# Side-chain replacements in a nanobody against a Sinorhizobium NUDIX hydrolase

The target is a NUDIX hydrolase from Sinorhizobium: MWGFYNRFYGKVVSLITVRPSYLARLAPHASSLMKGGAAQQIGAICYRTNEMGAVEVLLITTRDSGRWTIPKGWPIENLKPHQAAEREAWEEAGVAGKAKKRALGYFTYLKTLGDGQTTPSVVEVFSLKGDELHLEFPERGEREVAWLSPVEAARRVQEPELKGLLMRMLKEPLR

The starting nanobody, numbered sequentially along its chain: EVQLVESGGGLVQAGGSLRLSCVASGITENYISPAWYRQPPGNERDWVATIPTPRNQPADSVKGRFTVSRDNAKNTLYLQMNSLEPEDTATYYCWDFFSRIWGQGTLVTVSS

Computed backbone of the complex, before any changes:
């Protein structure tokens, strides 16, 4: 929440009468976004191929709201972005694998901070071949984990850009 | 080919300290974030600690007693183990998640 009223500006920018919408909550951050002030994060779409040649992708739940997403987190000092994606996949889901050096793409979401305020976050996303699963890893037991078809994964996440990235995985392993 | 060699294990009395080393060789990519695991006798491998800190704290069972550090010039990861307890008895492994290579392990035995 910003200063005196971050989640809500009393009446909000919505034209009708409704509570603050996603756009209304984002509006106070517009200047920061235009200046590159959005939080920068790194994420991984972990994939594997089943026996029928179909691609599966990994989703996890957030620790606070239980919302389905991909492994993601802050940039890591001394790691390149694709290496940070590999680290997040292992830390959050126990997936050990190789990420492509070139980002698959980006998505934006509103991140809730520890004090309850929200800030826009831009997530640079890397595709990662999930070659190994570790039973023990740093965040074991803190999140639900699911391997899903790209279509089902896209259905479970909320961000339109992330849905598009997940759908691209139907062809990514063939390259 | 990447190879990881752990050393520094041995027999130590409870309350004592040991420093483990993991030397990496054959690196063809940036060597960055190896992790320490341990396997107690008759049990599965448990994660112990990884770099960097404070981003990642060691496992709760060793928090405050074990510290991870790195010497980039030597491609060496260290595990400083203080206030050792008999429950810390295990084979300690270095693992590199980029190459997905395990070391051969070094045995630590803590006697009471």
């Amino acid at each position: 929440m910003w200063g005196f009223y971050n989640r809500f500006y009393g009446k909000v920018v919505s034209l009708i009468t409704v509570r603050p919408s996603y756009l209304a909550r984002l509006a106070p951050h517009a200047s920061s976004l235009m200046k590159g002030g959005a939080a920068q994060q790194i994420g991984a779409i972990c994939y594997r191929t089943n026996e029928m040649g179909a691609v599966e992708v990994l989703l996890i739940t957030t620790r606070d709201s239980g919302r389905w997403t991909i492994p993601k987190g802050w940039p890591i000092e001394n790691l390149k972005p694709h290496q940070a994606a590999e680290r997040e996949a292992w830390e959050e889901a126990g997936v050990a694998g190789k990420a492509k050096k070139r980002a698959l793409g980006y998505f934006t979401y509103l991140k809730t901070l520890g004090d309850g305020q929200t800030t826009p976050s831009v997530v640079e996303v890397f595709s990662l071949k999930g070659d190994e699963l570790h039973l023990e890893f740093p965040e074991r037991g803190e999140r639900e984990v699911a391997w899903l078809s790209p279509v089902e994964a896209a259905r479970r996440v909320q961000e339109p850009e992330l849905k598009g990235l997940l759908m691209r995985m139907l062809k990514e392993p063939l390259r | 080919e990447v190879q990881l060699v752990e050393s520094g294990g041995g027999l130590v009395q409870a309350g004592g300290s040991l420093r483990l080393s993991c030397v990496a060789s054959g690196i063809t990519e940036n060597y960055i974030s190896p992790a320490w695991y341990r396997q107690p006798p008759g049990n599965e491998r448990d994660w112990v600690a990884t770099i960097p800190t404070p981003r990642n704290q060691p496992a709760d069972s060793v928090k405050g007693r074990f510290t991870v550090s790195r010497d980039n010039a030597k491609n060496t990861l260290y595990l400083q183990m203080n206030s050792l307890e008999p429950e810390d008895t295990a084979t300690y492994y270095c693992w590199d998640f980029f190459s997905r290579i395990w070391g051969q392990g070094t045995l630590v035995t803590v006697s009471s």

All structures and binding changes here are computed predictions, not measurements.

## Y31N + S33Y

In the binder's CDR1, Y31 has no steady contact and S33 hydrogen-bonds to target R87. Does Y31N + S33Y damage the interface?

Yes, predicted binding suffers. The variant cannot be placed reliably on the target, which leaves the cause open.

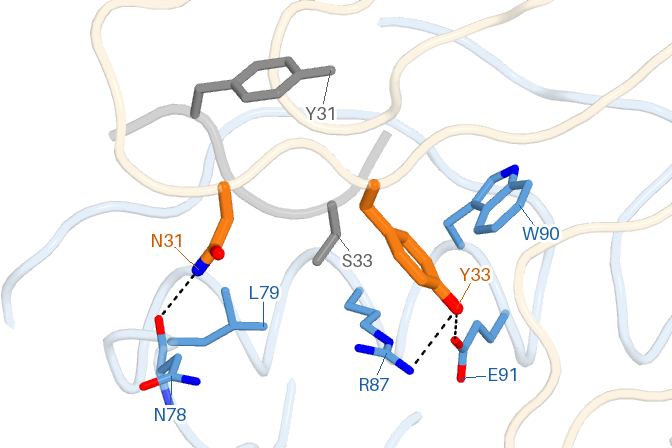
Y31N + S33Y near target R87, W90 and E91, with old side chains in gray, new ones in orange and target residues in blue. In every panel, a dashed line is a polar contact in that particular model; the description keeps to bonds found in a majority of the models.

## S33Y + F98Y

Binder S33 bonds to target R87, while F98 in CDR3 rests against target L79 and Q83. How does S33Y + F98Y change engagement?

Predicted engagement weakens, with no dependable docking. S33Y is common to both variants so far, but neither isolates it.

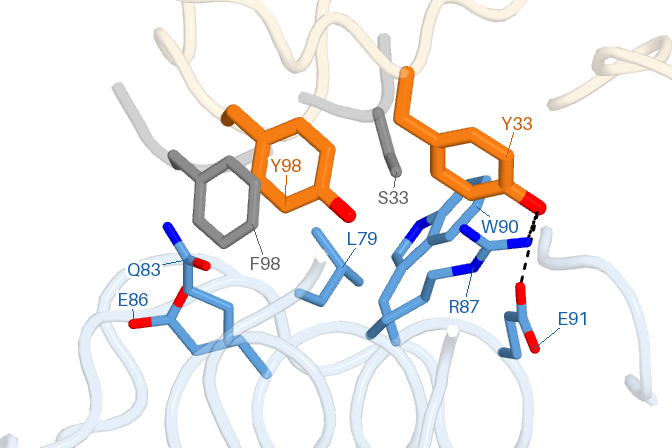
S33Y + F98Y near target L79, Q83, R87 and W90.

## W95H + R100D

In CDR3, W95 lies against target W90, A96 and H134, and R100 touches A96 and forms a salt bridge with D131. Does W95H + R100D make a stronger binder, a weaker one or neither?

A weaker one is predicted, and its placement is uncertain. Histidine offers less packing surface, and aspartate could repel target D131, so either may be responsible.

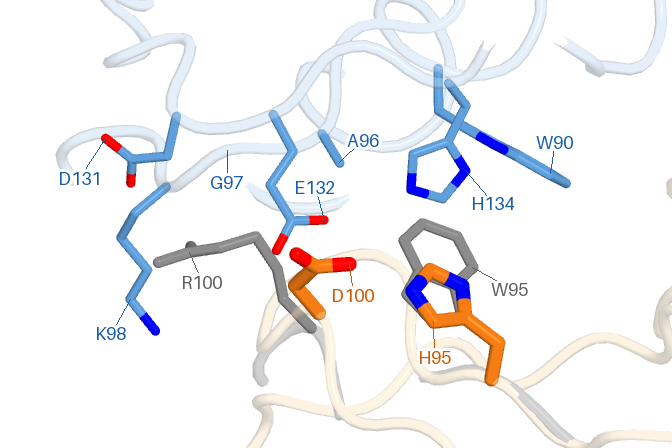
W95H + R100D laid onto the baseline's pose, near target W90, D131 and H134.

## Y31N + F98Y

Binder Y31 lacks a steady partner, and F98 meets target L79 and Q83. Does Y31N + F98Y harm the interface?

Yes, binding likely suffers. No trustworthy arrangement emerges to explain why, and the starting design remains the baseline.

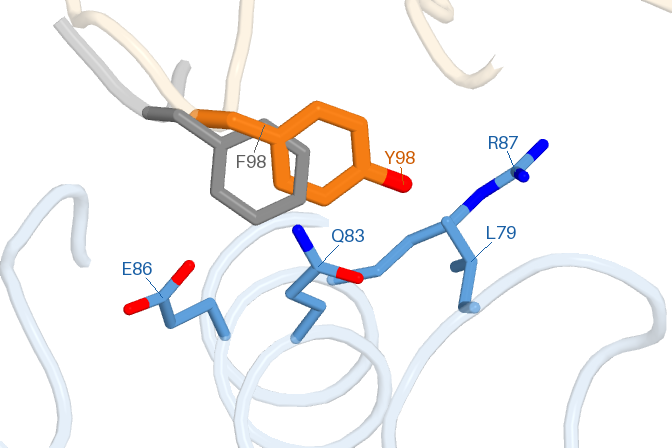
F98Y near target L79, Q83, E86 and R87.

## P34I + F98Y

P34 in CDR1 makes no lasting target contact, while F98 leans on target L79 and Q83. What does P34I + F98Y do to engagement?

It strengthens predicted engagement, and both replacements enter the baseline. Y98 keeps the same partners, and I34 still has none. Elsewhere, binder R55 leaves target I76 and gains salt bridges to E92 and E139. Replacing a rigid proline may let the loops settle differently, though neither replacement is tested alone.

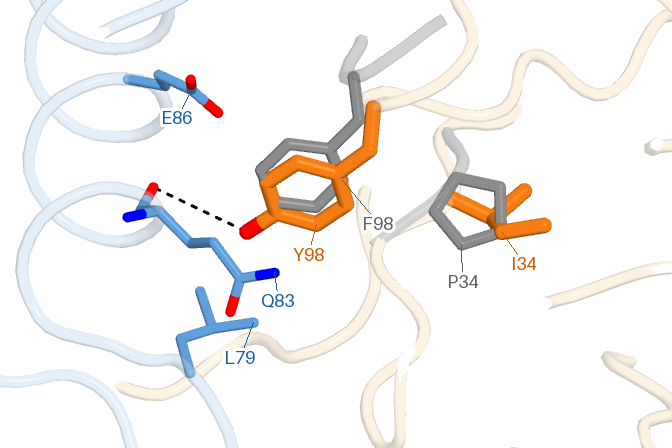
P34I + F98Y near target L79, Q83 and E86.

## F97L

F97 in CDR3 sits against target E86, R87 and W90, all helical residues. Is F97L stronger, weaker or unchanged?

Stronger, by prediction, and it is carried forward. L97 retains R87 and W90, while binder Y31 now reaches target Q83. A smaller hydrophobic side chain may fit this helix more comfortably.

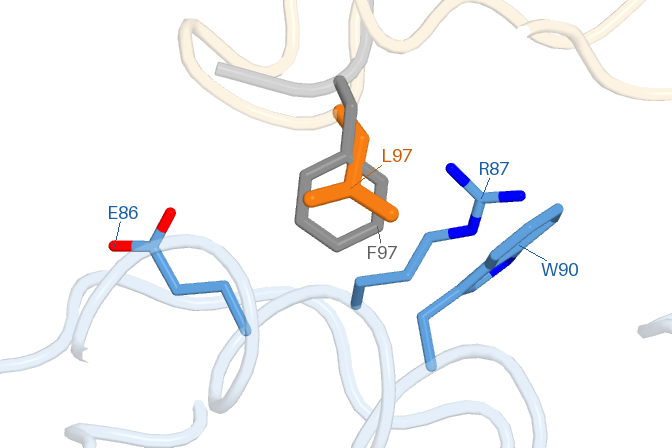
F97L beside target E86, R87 and W90.

## R55Y + W95Y

R55 in CDR2 forms salt bridges with target E88, E91 and E139, despite the like-charged R63 nearby. Binder W95 contacts target W90, A96 and H134. Does R55Y + W95Y hurt the interface?

Yes, predicted binding falls sharply, and the model finds no convincing placement. Losing a positive charge among glutamates and shrinking a well-packed ring are both plausible causes.

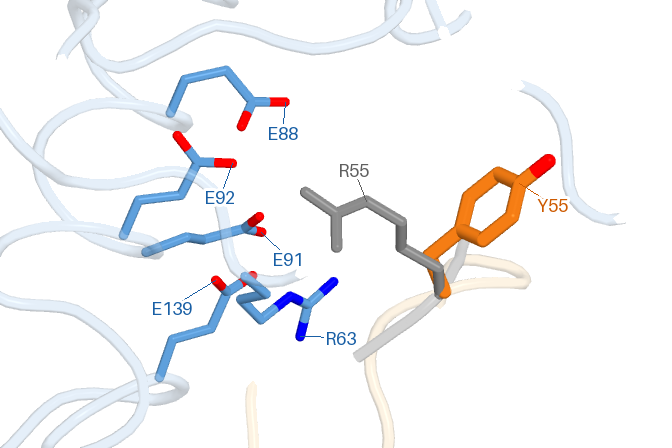
R55Y laid onto the baseline's pose, near target R63, E88, E91 and E139.

## R100H

Binder R100 touches target A96 and forms salt bridges with D131 and E132. How does R100H affect engagement?

Modelled engagement weakens. H100 touches target A96 and G97, but both salt bridges disappear. Shorter and mostly neutral, histidine is probably a poor partner for this acidic strand.

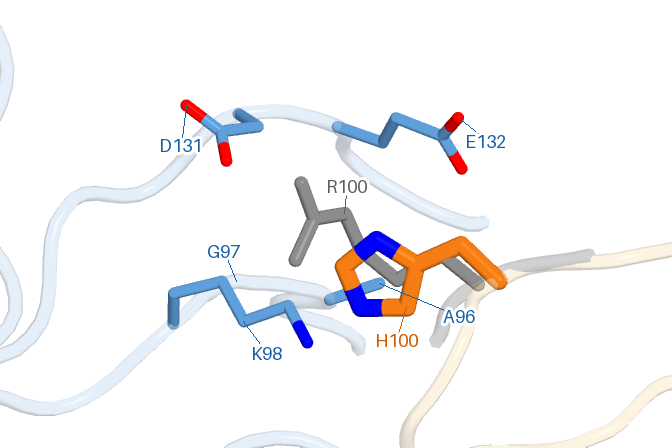
R100H near target A96, G97, D131 and E132.

## W95L

Binder W95 spans target W90, A96 and H134. Where does W95L belong: stronger, weaker or unchanged?

It is predicted to be much weaker, with no reliable docking. Histidine and tyrosine also appeared here in losing variants, but this one isolates the position. Hydrophobicity alone seems insufficient without tryptophan's broad double ring.

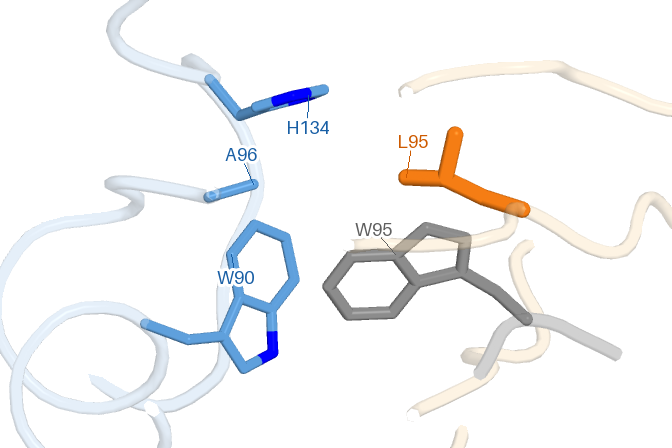
W95L near target W90, A96 and H134.

## Y31N + S33Y

In the current baseline, binder Y31 contacts target L79 and Q83, and S33 still bonds to R87. Does Y31N + S33Y damage this interface?

No, it likely benefits binding, and the pair is kept. N31 only grazes the old partners, while Y33 lies against target R87, W90 and E91 and hydrogen-bonds to E91. The same pair lost on the starting design, so the intervening replacements at binder positions 34, 97 and 98 may have helped accommodate the ring.

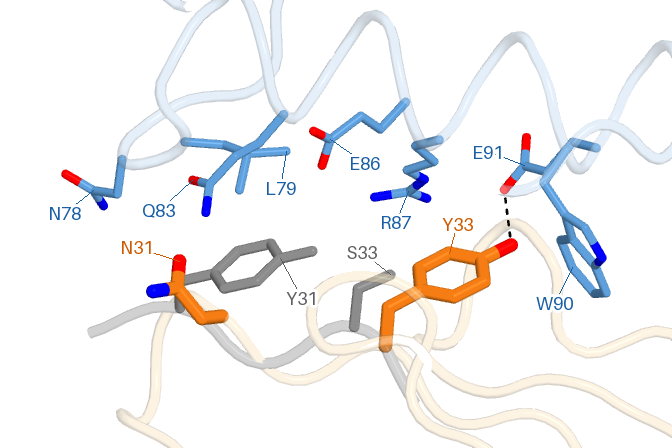
Y31N + S33Y near target L79, Q83, R87, W90 and E91.

## N30S + Y33S

In CDR1, N30 brushes target N78 and L79, while Y33 covers R87, W90 and E91. How does N30S + Y33S alter engagement?

It is expected to weaken engagement. S30 only skims target N78, and S33 recovers its bond to R87 but reaches neither W90 nor E91. Lost ring packing is a likely reason, although N30S may contribute.

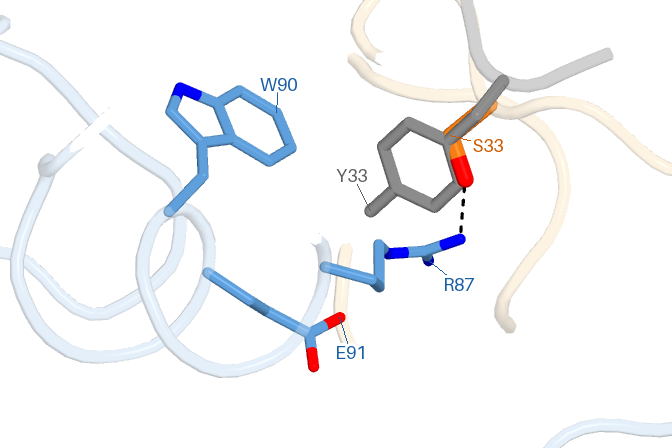
Y33S beside target R87, W90 and E91.

## N31H + Y33R

Binder N31 lightly touches target L79 and Q83, and Y33 sits on R87, W90 and E91. Is N31H + Y33R a stronger binder, a weaker one or neither?

A far weaker one is predicted, and its position on the target is unresolved. Arginine might be repelled by target R87, but its effect cannot be separated from that of N31H.

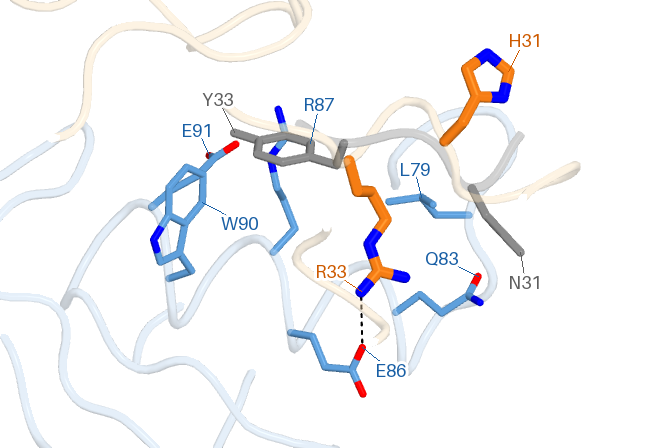
N31H + Y33R near target Q83, R87, W90 and E91.

## A35M + T50W

A35 in CDR1 rests on target W90, which T50 in CDR2 only grazes. Does A35M + T50W impair the interface?

Yes, modelled binding declines. Both new side chains touch target W90, and W50 also reaches E136, F137 and P138. However, binder framework residue Y37 loses its packing against W90 and its hydrogen bonds to H134 and the E136 backbone. The added bulk seems to displace useful contacts.

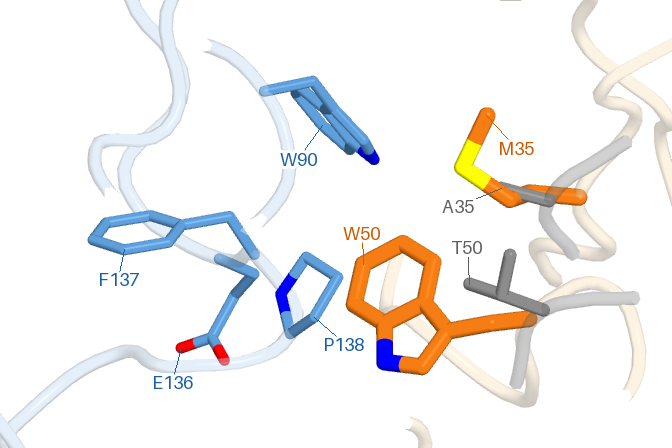
A35M + T50W near target W90, E136, F137 and P138.

## T50W

Binder T50 makes only slight contact with target W90. What does T50W alone do to engagement?

Predicted engagement weakens. W50 again reaches target W90 and the E136–P138 loop, but binder A35 and Y37 stop packing against W90, and Y37 loses its bond to the E136 backbone. Tryptophan here appears to crowd its neighbors even without A35M.

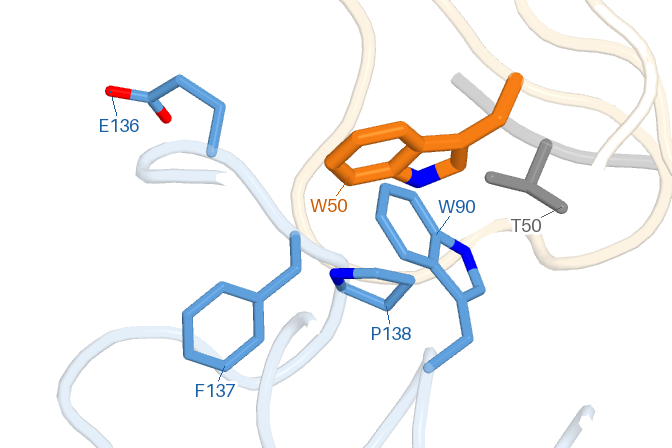
T50W near target W90, E136, F137 and P138.

## Y33H + T50A

Binder Y33 contacts target R87 and W90 and hydrogen-bonds to E91, while T50 skims W90. Is Y33H + T50A stronger, weaker or unchanged?

It is predicted to be stronger, and both replacements stay. H33 keeps R87 and W90 without the E91 bond, and A50 settles against W90. Binder R55 also gains a salt bridge to target E142. Two smaller side chains may allow a closer fit, though their contributions are not separated.

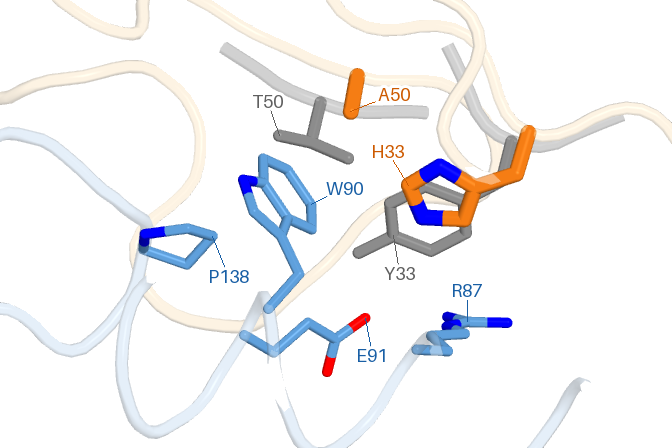
Y33H + T50A near target R87, W90, E91 and P138.

## The final design

That last variant is the best overall, with a confidently modelled interface and far better predicted binding than the start. It carries Y31N + S33H + P34I + T50A + F97L + F98Y.

Its sequence: EVQLVESGGGLVQAGGSLRLSCVASGITENNIHIAWYRQPPGNERDWVAAIPTPRNQPADSVKGRFTVSRDNAKNTLYLQMNSLEPEDTATYYCWDLYSRIWGQGTLVTVSS

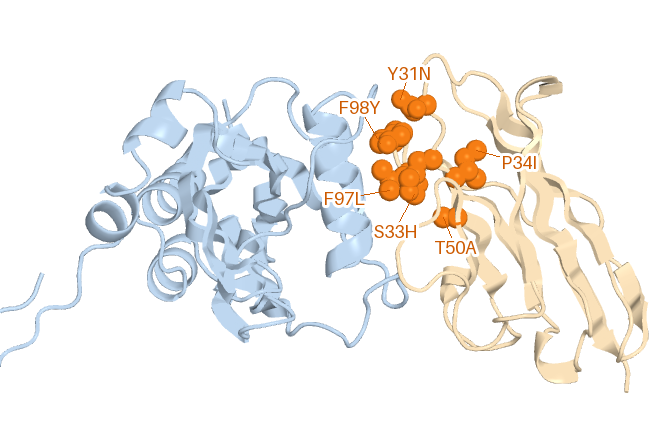
The final complex, with the target in pale blue, the binder in pale orange and side chains that differ from the start as orange spheres.

## What this target wants

The predictions favor a snug fit around target W90, supplied by binder H33, A35, Y37, W47, A50, W95 and L97. They support tryptophan at 95, leucine over phenylalanine at 97 and a small residue at 50. A ring at 33 suits target R87 and W90, though tyrosine appears in a winning variant only after nearby changes.

At the edges, the models favor binder R100 facing target D131. The best design also keeps R55 beside target E139 and E142, and Y98 against L79 and Q83, although neither position is tested alone.

The predictions argue against shrinking binder W95, removing the charge at 100 or adding bulk at 50, where new contacts come at the expense of those made by Y37.